# Substitutions in a nanobody against a Planctomycetota four helix bundle protein

Target, a four helix bundle protein from a Planctomycetota bacterium (possibly one domain of it): MPLASFKELIVWQRARVVVVQVYRLASIGRISRDLGFRSQIQRAAVSVMANIAEGAERDNFREFAYLLRVAKASAGELRSHLILAGDLGFCHQEDIERLEDDLVQISSMLTALIKRQVERSAYTRKA

Starting nanobody, numbered sequentially: QVQLVESGGGLVQPGGSLRLSCAASRSITSNNLVGWYRQAPGKERESVASHLPYGIIFYADSVKGRFTISRDNAKNTVYLQMNSLKPEDTAVYYCTTGAWNELKISWGQGTQVTVSS

Here is the predicted structure of the unmutated complex.
Amino acid sequence: MPLASFKELIVWQRARVVVVQVYRLASIGRISRDLGFRSQIQRAAVSVMANIAEGAERDNFREFAYLLRVAKASAGELRSHLILAGDLGFCHQEDIERLEDDLVQISSMLTALIKRQVERSAYTRKA
Amino acid sequence: QVQLVESGGGLVQPGGSLRLSCAASRSITSNNLVGWYRQAPGKERESVASHLPYGIIFYADSVKGRFTISRDNAKNTVYLQMNSLKPEDTAVYYCTTGAWNELKISWGQGTQVTVSS
């Protein structure tokens, strides 16, 4: 069944969960008081979610793949920030590990989806 | 492939209540998203309620305060309690689920809800 919306992509729903969790984490403790760090992690999280949605709105497999790659890069950036949060003692290690695991899974799903869009682009061009 | 079977739809007067149930053909875990979509005639399908991991629940603005999603993982069942029903709630309602490692959500066959005096 064709997608009616990016909301039907599980990777978008996973990114949505990560955004909620990052905002919850950023609203308490030392992160809430470090406005620069707070801004950076929130921006990276939203970027994952937003680039998946933007890519899905494009009627072009190569453009979709490109924006999915940007989303994947943002997921990597967020993972780097979370490692720093742990090193600085900003949050519980359990929360970091949970988010890290989610982001690893999101990155894997983005890789698979990118591959599918690249394959679809090559087929369309050849045909 | 998971199969989803909805039940509990029907005709109800405005202000009434219905409880939709959705039986899943295989185990759903806390890592599965579950949800309900609806599609009225001539309209695109829309998300009504989503029960995501970590206790995260979303509702469409049009149903907040009236609808409640719940799940019973031991029974592989998802529920939608619909209170204070309005004619605008008339639609086919679809149960949905997805494992975190899948690309797209899975859909049930749908159950009709009609709110009419």

All structures and binding effects here are model predictions, so experiments could show something different.

## Mutant 1: Ile56Thr + Glu102Val

Binder Ile56, in CDR2, rests against target Val17 and Val20, while Glu102, in CDR3, only grazes target Ile10 and Met109. On this prediction, the pair would make binding much weaker, so the starting design stays the parent.

The model cannot place the mutant reliably. Threonine may suit the valines poorly, or position 102 may need a polar side chain.

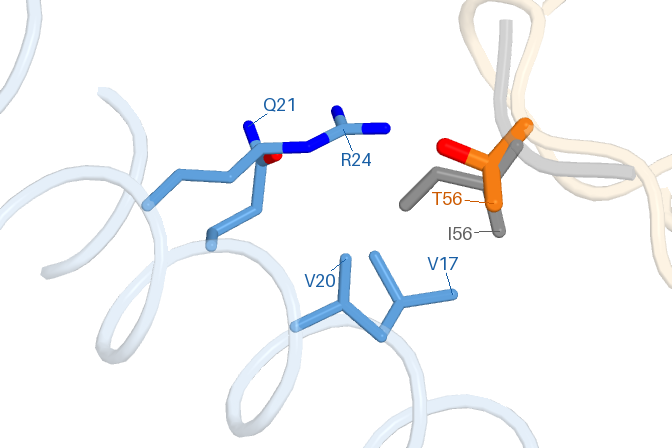
Ile56Thr overlaid on the parent's pose near target Val17 and Val20, with the old side chain gray, the new one orange and target residues blue. Throughout, dashed lines are the polar contacts of just the one model drawn; a bond that most other predictions lack is treated as absent in the text.

## Mutant 2: Phe58Leu + Leu103Tyr

Phe58, in CDR2, lies against target Arg16, and Leu103, in CDR3, makes a backbone-to-backbone hydrogen bond with target Ile10. Checked in silico, this looks like a downgrade, and the parent stays.

Leu58 still meets Arg16, and Tyr103 keeps the bond while contacting target Leu9 and Leu113. However, binder Arg45 loses target Ala4. Leucine may cover the arginine less well than a flat ring, or tyrosine may be too bulky at 103.

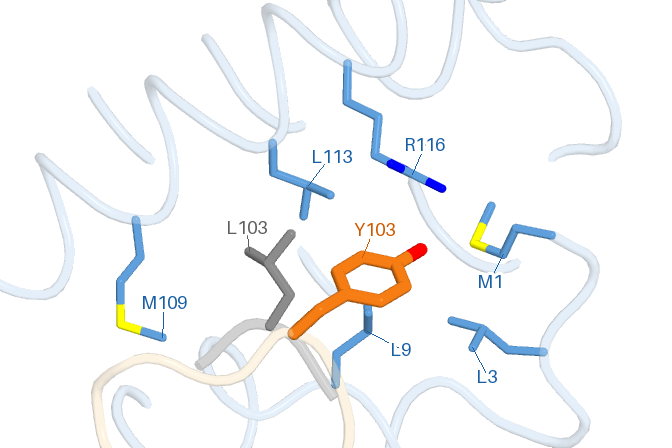
Leu103Tyr near target Leu9, Met109 and Leu113.

## Mutant 3: Asn101Gly + Ile105Pro

In CDR3, Asn101 brushes target Arg14, and Ile105 both contacts target Glu8 and hydrogen-bonds with it through their backbones. Predicted affinity increases, making this mutant the parent.

Pro105 gives up that bond but sits against Glu8 and target Ile10, while Gly101 grazes target Met109. Binder Asn31 and Leu33 engage Arg14, and Trp100 reaches target Asp102. Glycine's freedom to turn and proline's rigidity may together shape the loop to fit.

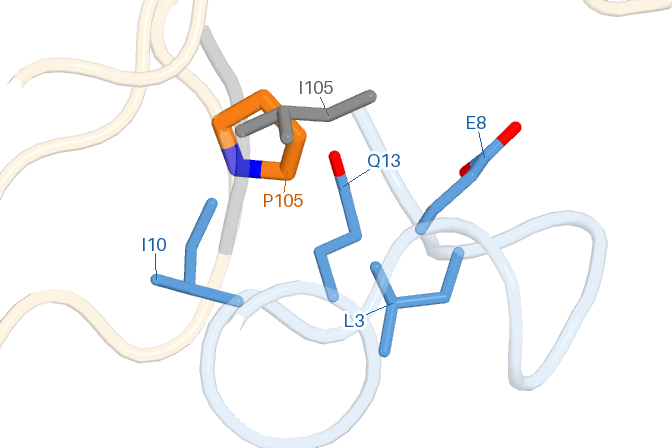
Ile105Pro beside target Glu8 and Ile10.

## Mutant 4: Gly101Ser + Lys104Arg

Gly101 has just its light contact with target Met109. Lys104, also in CDR3, leans on target Leu3 and hydrogen-bonds to the backbone of target Met1. The computed outcome is a large loss of binding, so neither is kept.

Ser101 finds no stable partner, Arg104 merely skims Leu3 and target Ile10, and binder Tyr54 loses a backbone hydrogen bond with target Arg24. The loop may need glycine's flexibility, or arginine's broad tip may fit poorly.

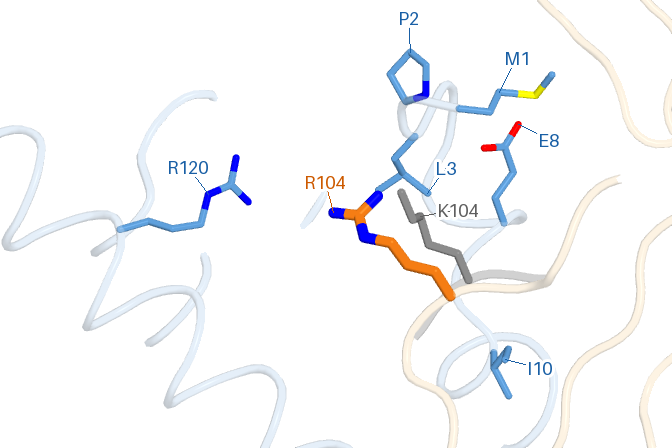
Lys104Arg near target Met1, Leu3 and Ile10.

## Mutant 5: Leu103Ile

In the current parent, Leu103 contacts target Leu9 and Leu113 alongside its backbone bond with Ile10. The thing to know about Leu103Ile is that it strengthens the modelled interaction, so it carries forward.

Ile103 keeps the bond and Leu113, trading Leu9 for target Arg116, and binder Pro53 picks up target Val17. Isoleucine favors an extended backbone, which may steady the pairing with Ile10.

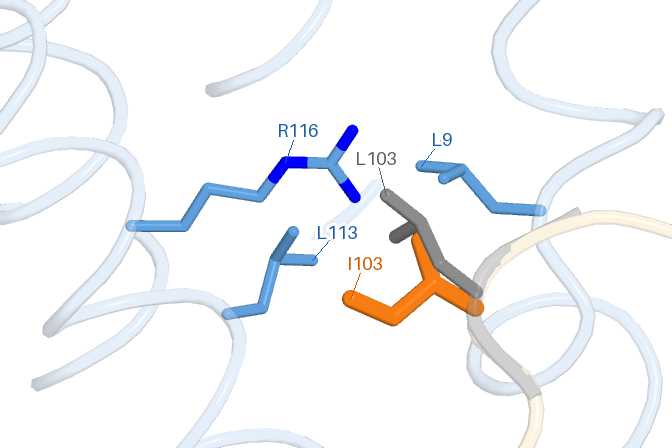
Leu103Ile among target Leu9, Leu113 and Arg116.

## Mutant 6: Leu33Phe + Tyr54Trp

Leu33, in CDR1, nestles against target Ile10, Gln13 and Arg14. Tyr54, in CDR2, contacts target Val17, Gln21 and Arg98 and hydrogen-bonds to target Asp102. The pair is likely very detrimental to predicted binding, and the parent stands.

No dependable bound structure emerges. Both replacements are larger and may crowd the helices, and tryptophan lacks tyrosine's hydroxyl.

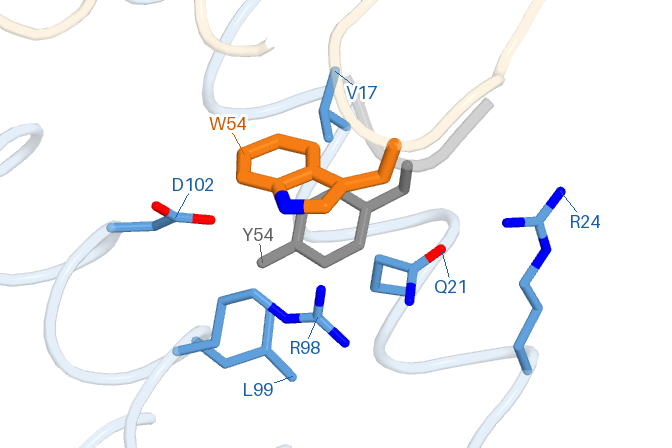
Tyr54Trp overlaid on the parent's pose near target Val17, Gln21, Arg98 and Asp102.

## Mutant 7: Gly98Arg + Trp100Lys

In CDR3, Gly98 lightly touches target Ile10 and Arg14, while Trp100 spreads across target Arg14, Asp102, Gln105, Ile106 and Met109. The prediction is for far weaker binding, and both are dropped.

The model again settles on no clear arrangement. Lysine probably cannot replace the broad indole ring, and both substitutions put positive charge near Arg14. Position 98 may also lack room.

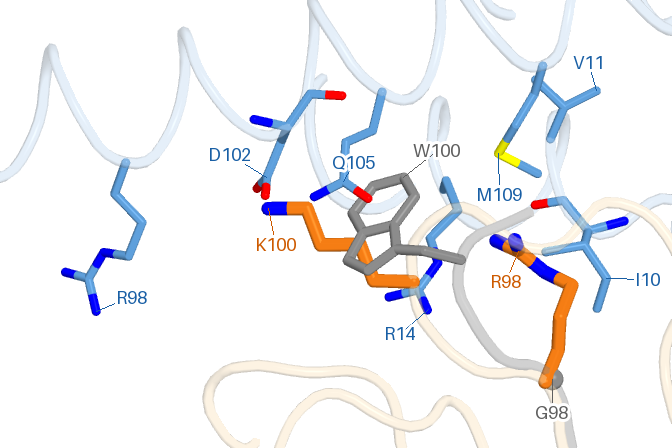
Gly98Arg + Trp100Lys overlaid on the parent's pose near target Ile10, Arg14 and Met109.

## Mutant 8: Ala99Ser + Lys104Leu

Ala99, in CDR3, skims target Ile10 and Arg14, and Lys104 rests on target Leu3. In silico this is a downgrade, leaving the parent unchanged.

Ser99 behaves much like alanine, but Leu104 sits on target Glu8 instead of Leu3. Binder Pro53 and Tyr94 lose target Val17 and Met1, respectively. A nonpolar side chain against glutamate may be a poor trade, though serine could contribute.

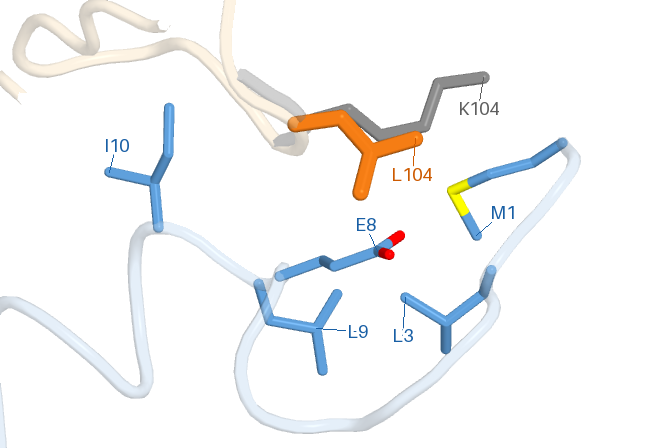
Lys104Leu near target Leu3 and Glu8.

## Mutant 9: Gly98Glu

This changes only Gly98, at the edge of target Ile10 and Arg14. Computed affinity falls sharply, so glycine stays.

There is no trustworthy pose, even though glutamate could in principle pair with Arg14. Since both charges have now fared badly here, limited space or a need for glycine's backbone angles is the likelier explanation.

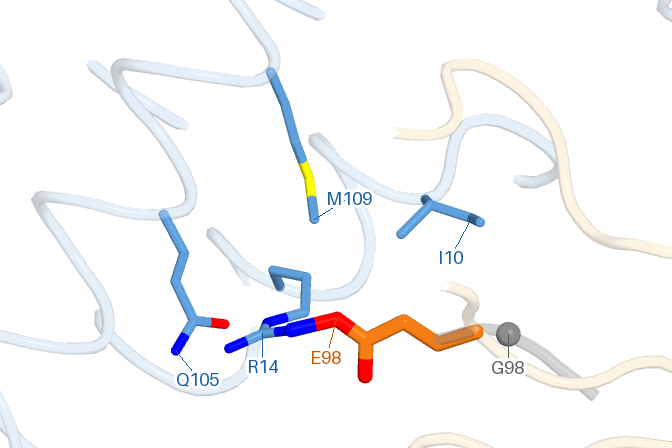
Gly98Glu near target Ile10 and Arg14.

## Mutant 10: Asn32Tyr + Leu52Thr

Asn32, in CDR1, just reaches target Arg14, and Leu52, in CDR2, sits on target Val17. The predicted outcome is a gain in binding, and this becomes the parent.

Tyr32 and Thr52 keep the same partners. Elsewhere, binder Tyr37 hydrogen-bonds to target Gln13, Gly98 forms a backbone hydrogen bond with Arg14, and Phe58 reaches target Val20. Some packing on target Ile10 and Val17 is lost. The smaller threonine may let the nanobody reseat, but the two effects cannot be separated.

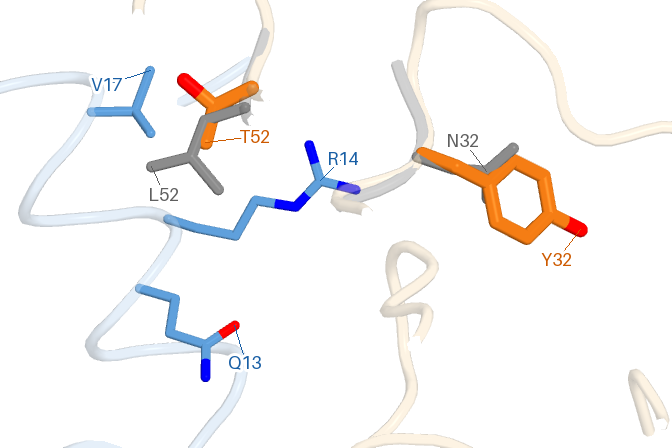
Asn32Tyr + Leu52Thr near target Gln13, Arg14 and Val17.

## Mutant 11: Asn31Gln

Asn31, in CDR1, has a backbone hydrogen bond with target Arg14. Lengthening it leaves the modelled interaction about the same, so the parent is retained.

Gln31 makes the same bond, which suggests that side-chain length matters little here.

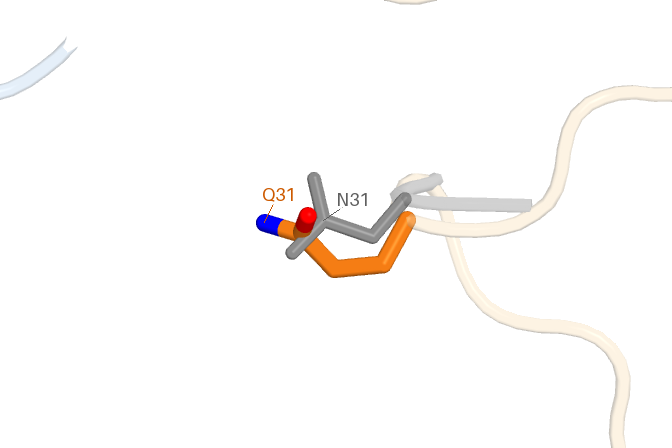
Asn31Gln, with no target residue close enough to be drawn.

## Mutant 12: Phe58Met + Gly98Pro

Phe58 now covers target Arg16 and Val20, and Gly98 has its backbone bond with target Arg14. The pair is predicted to be strongly detrimental and is not kept.

Met58 retains only Arg16. Pro98 keeps the bond and adds target Ile10, but the interface shifts: CDR2 gains contacts with target Arg98 and Leu99, while binder Asn31 loses its bond with Arg14 and Leu33 leaves target Gln13. Proline may distort CDR3, and the missing aromatic ring may add to the cost.

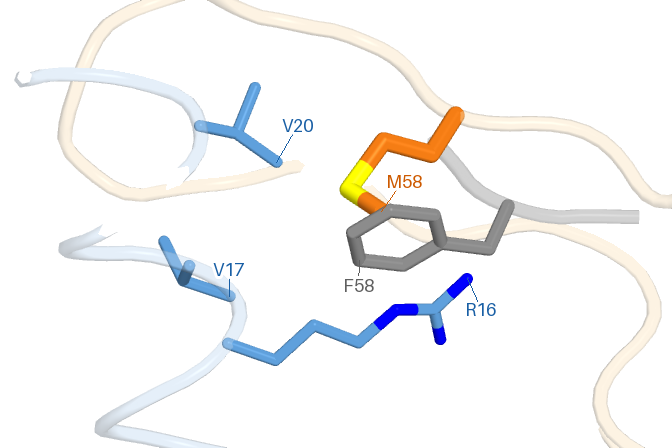
Phe58Met beside target Arg16, Val17 and Val20.

## Mutant 13: Phe58Tyr + Lys104Leu

Phe58 spans target Arg16 and Val20, and Lys104 contacts target Leu3. On this prediction, the pair would weaken binding, so the parent holds.

Tyr58 lets go of Val20, and Leu104 again moves to target Glu8. Framework residues Tyr94 and Trp107 lose target Met1 and Glu8, respectively. The echo of mutant 8 casts suspicion on Leu104 without isolating it.

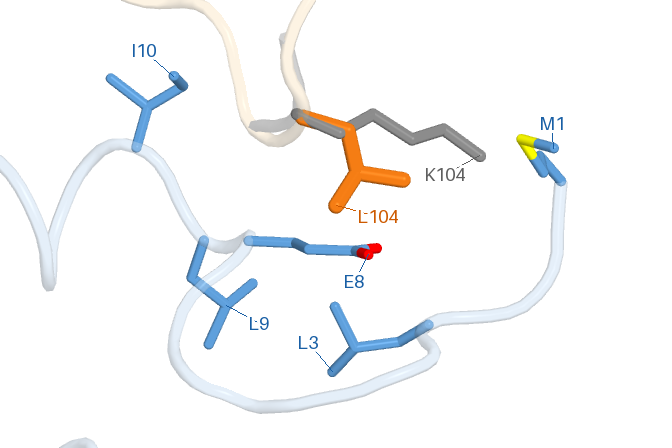
Lys104Leu near target Met1, Leu3 and Glu8.

## Mutant 14: Glu102Leu

Binder Glu102 still makes only glancing contact with target Ile10 and Met109. The computational check shows a major downgrade, so glutamate stays.

The model finds no convincing complex, which such faint contacts do not explain. Together with Glu102Val, this suggests that a hydrophobic residue here upsets the loop.

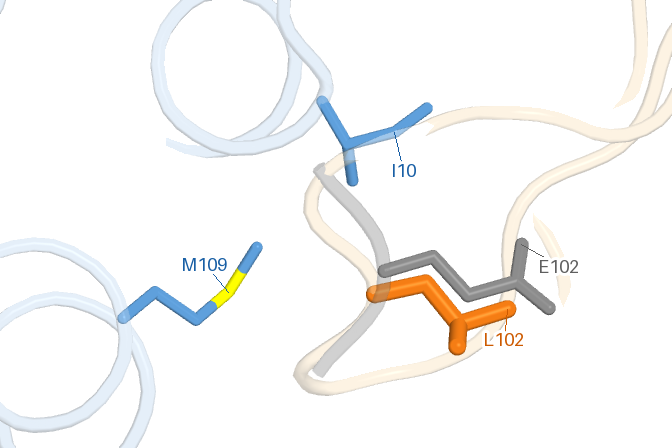
Glu102Leu overlaid on the parent's pose near target Ile10 and Met109.

## Mutant 15: Glu102Gln

This removes the charge from the same residue beside target Ile10 and Met109 while preserving its shape. Predicted affinity roughly matches the parent's, and the parent is kept.

Gln102 grazes the same residues, although binder Arg45 and Tyr94 lose contacts at the target's N-terminus. Polarity or shape seems to matter more than charge here.

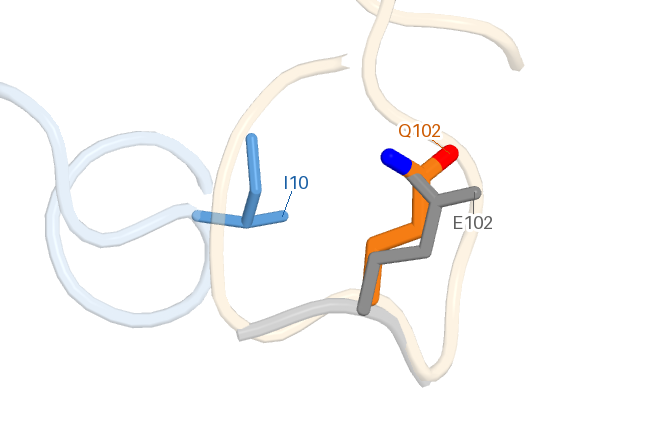
Glu102Gln beside target Ile10.

## What this target wants from a binder

The best design is mutant 10, carrying Asn32Tyr + Leu52Thr + Asn101Gly + Leu103Ile + Ile105Pro. It is predicted to bind far better than the start, with a confidently modelled interface.

Final sequence: QVQLVESGGGLVQPGGSLRLSCAASRSITSNYLVGWYRQAPGKERESVASHTPYGIIFYADSVKGRFTISRDNAKNTVYLQMNSLKPEDTAVYYCTTGAWGEIKPSWGQGTQVTVSS

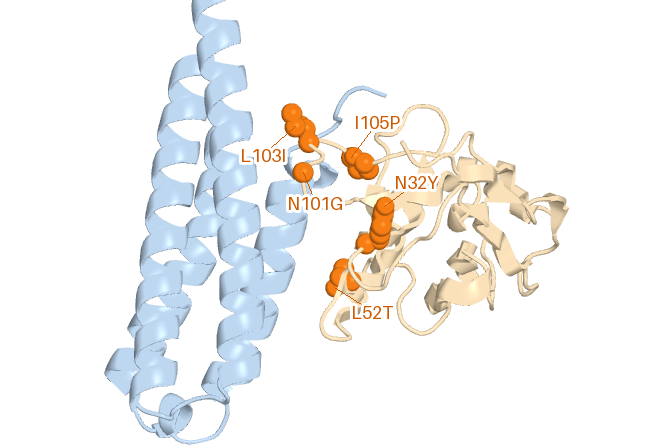
The final complex, with the target pale blue, the binder pale orange and side chains that differ from the start as orange spheres.

In CDR3, the predictions favor a broad aromatic Trp100 between target Arg14 and Met109, and a branched hydrophobic Ile103 against target Leu113 with its backbone paired to Ile10. Around these they favor Gly98, Gly101 together with Pro105, polar glutamate or glutamine at 102, and Lys104 on target Leu3.

The favored CDR2 covers target Val17 and Val20 with compact Thr52 (introduced alongside Tyr32), nonpolar Ile56 and aromatic Phe58, while Tyr54 hydrogen-bonds to target Asp102. In CDR1, Leu33 rests on target Gln13 and Arg14. The framework also takes part, with Tyr37 bonding to Gln13 and Arg45 forming a salt bridge with target Glu8.

The clearest things to avoid, on these predictions, are glutamate at binder position 98 and leucine at 102. Enlarging residues 33 and 54, or replacing Ile56, Phe58, Trp100 or Lys104, also looks risky, though that evidence comes only from paired substitutions.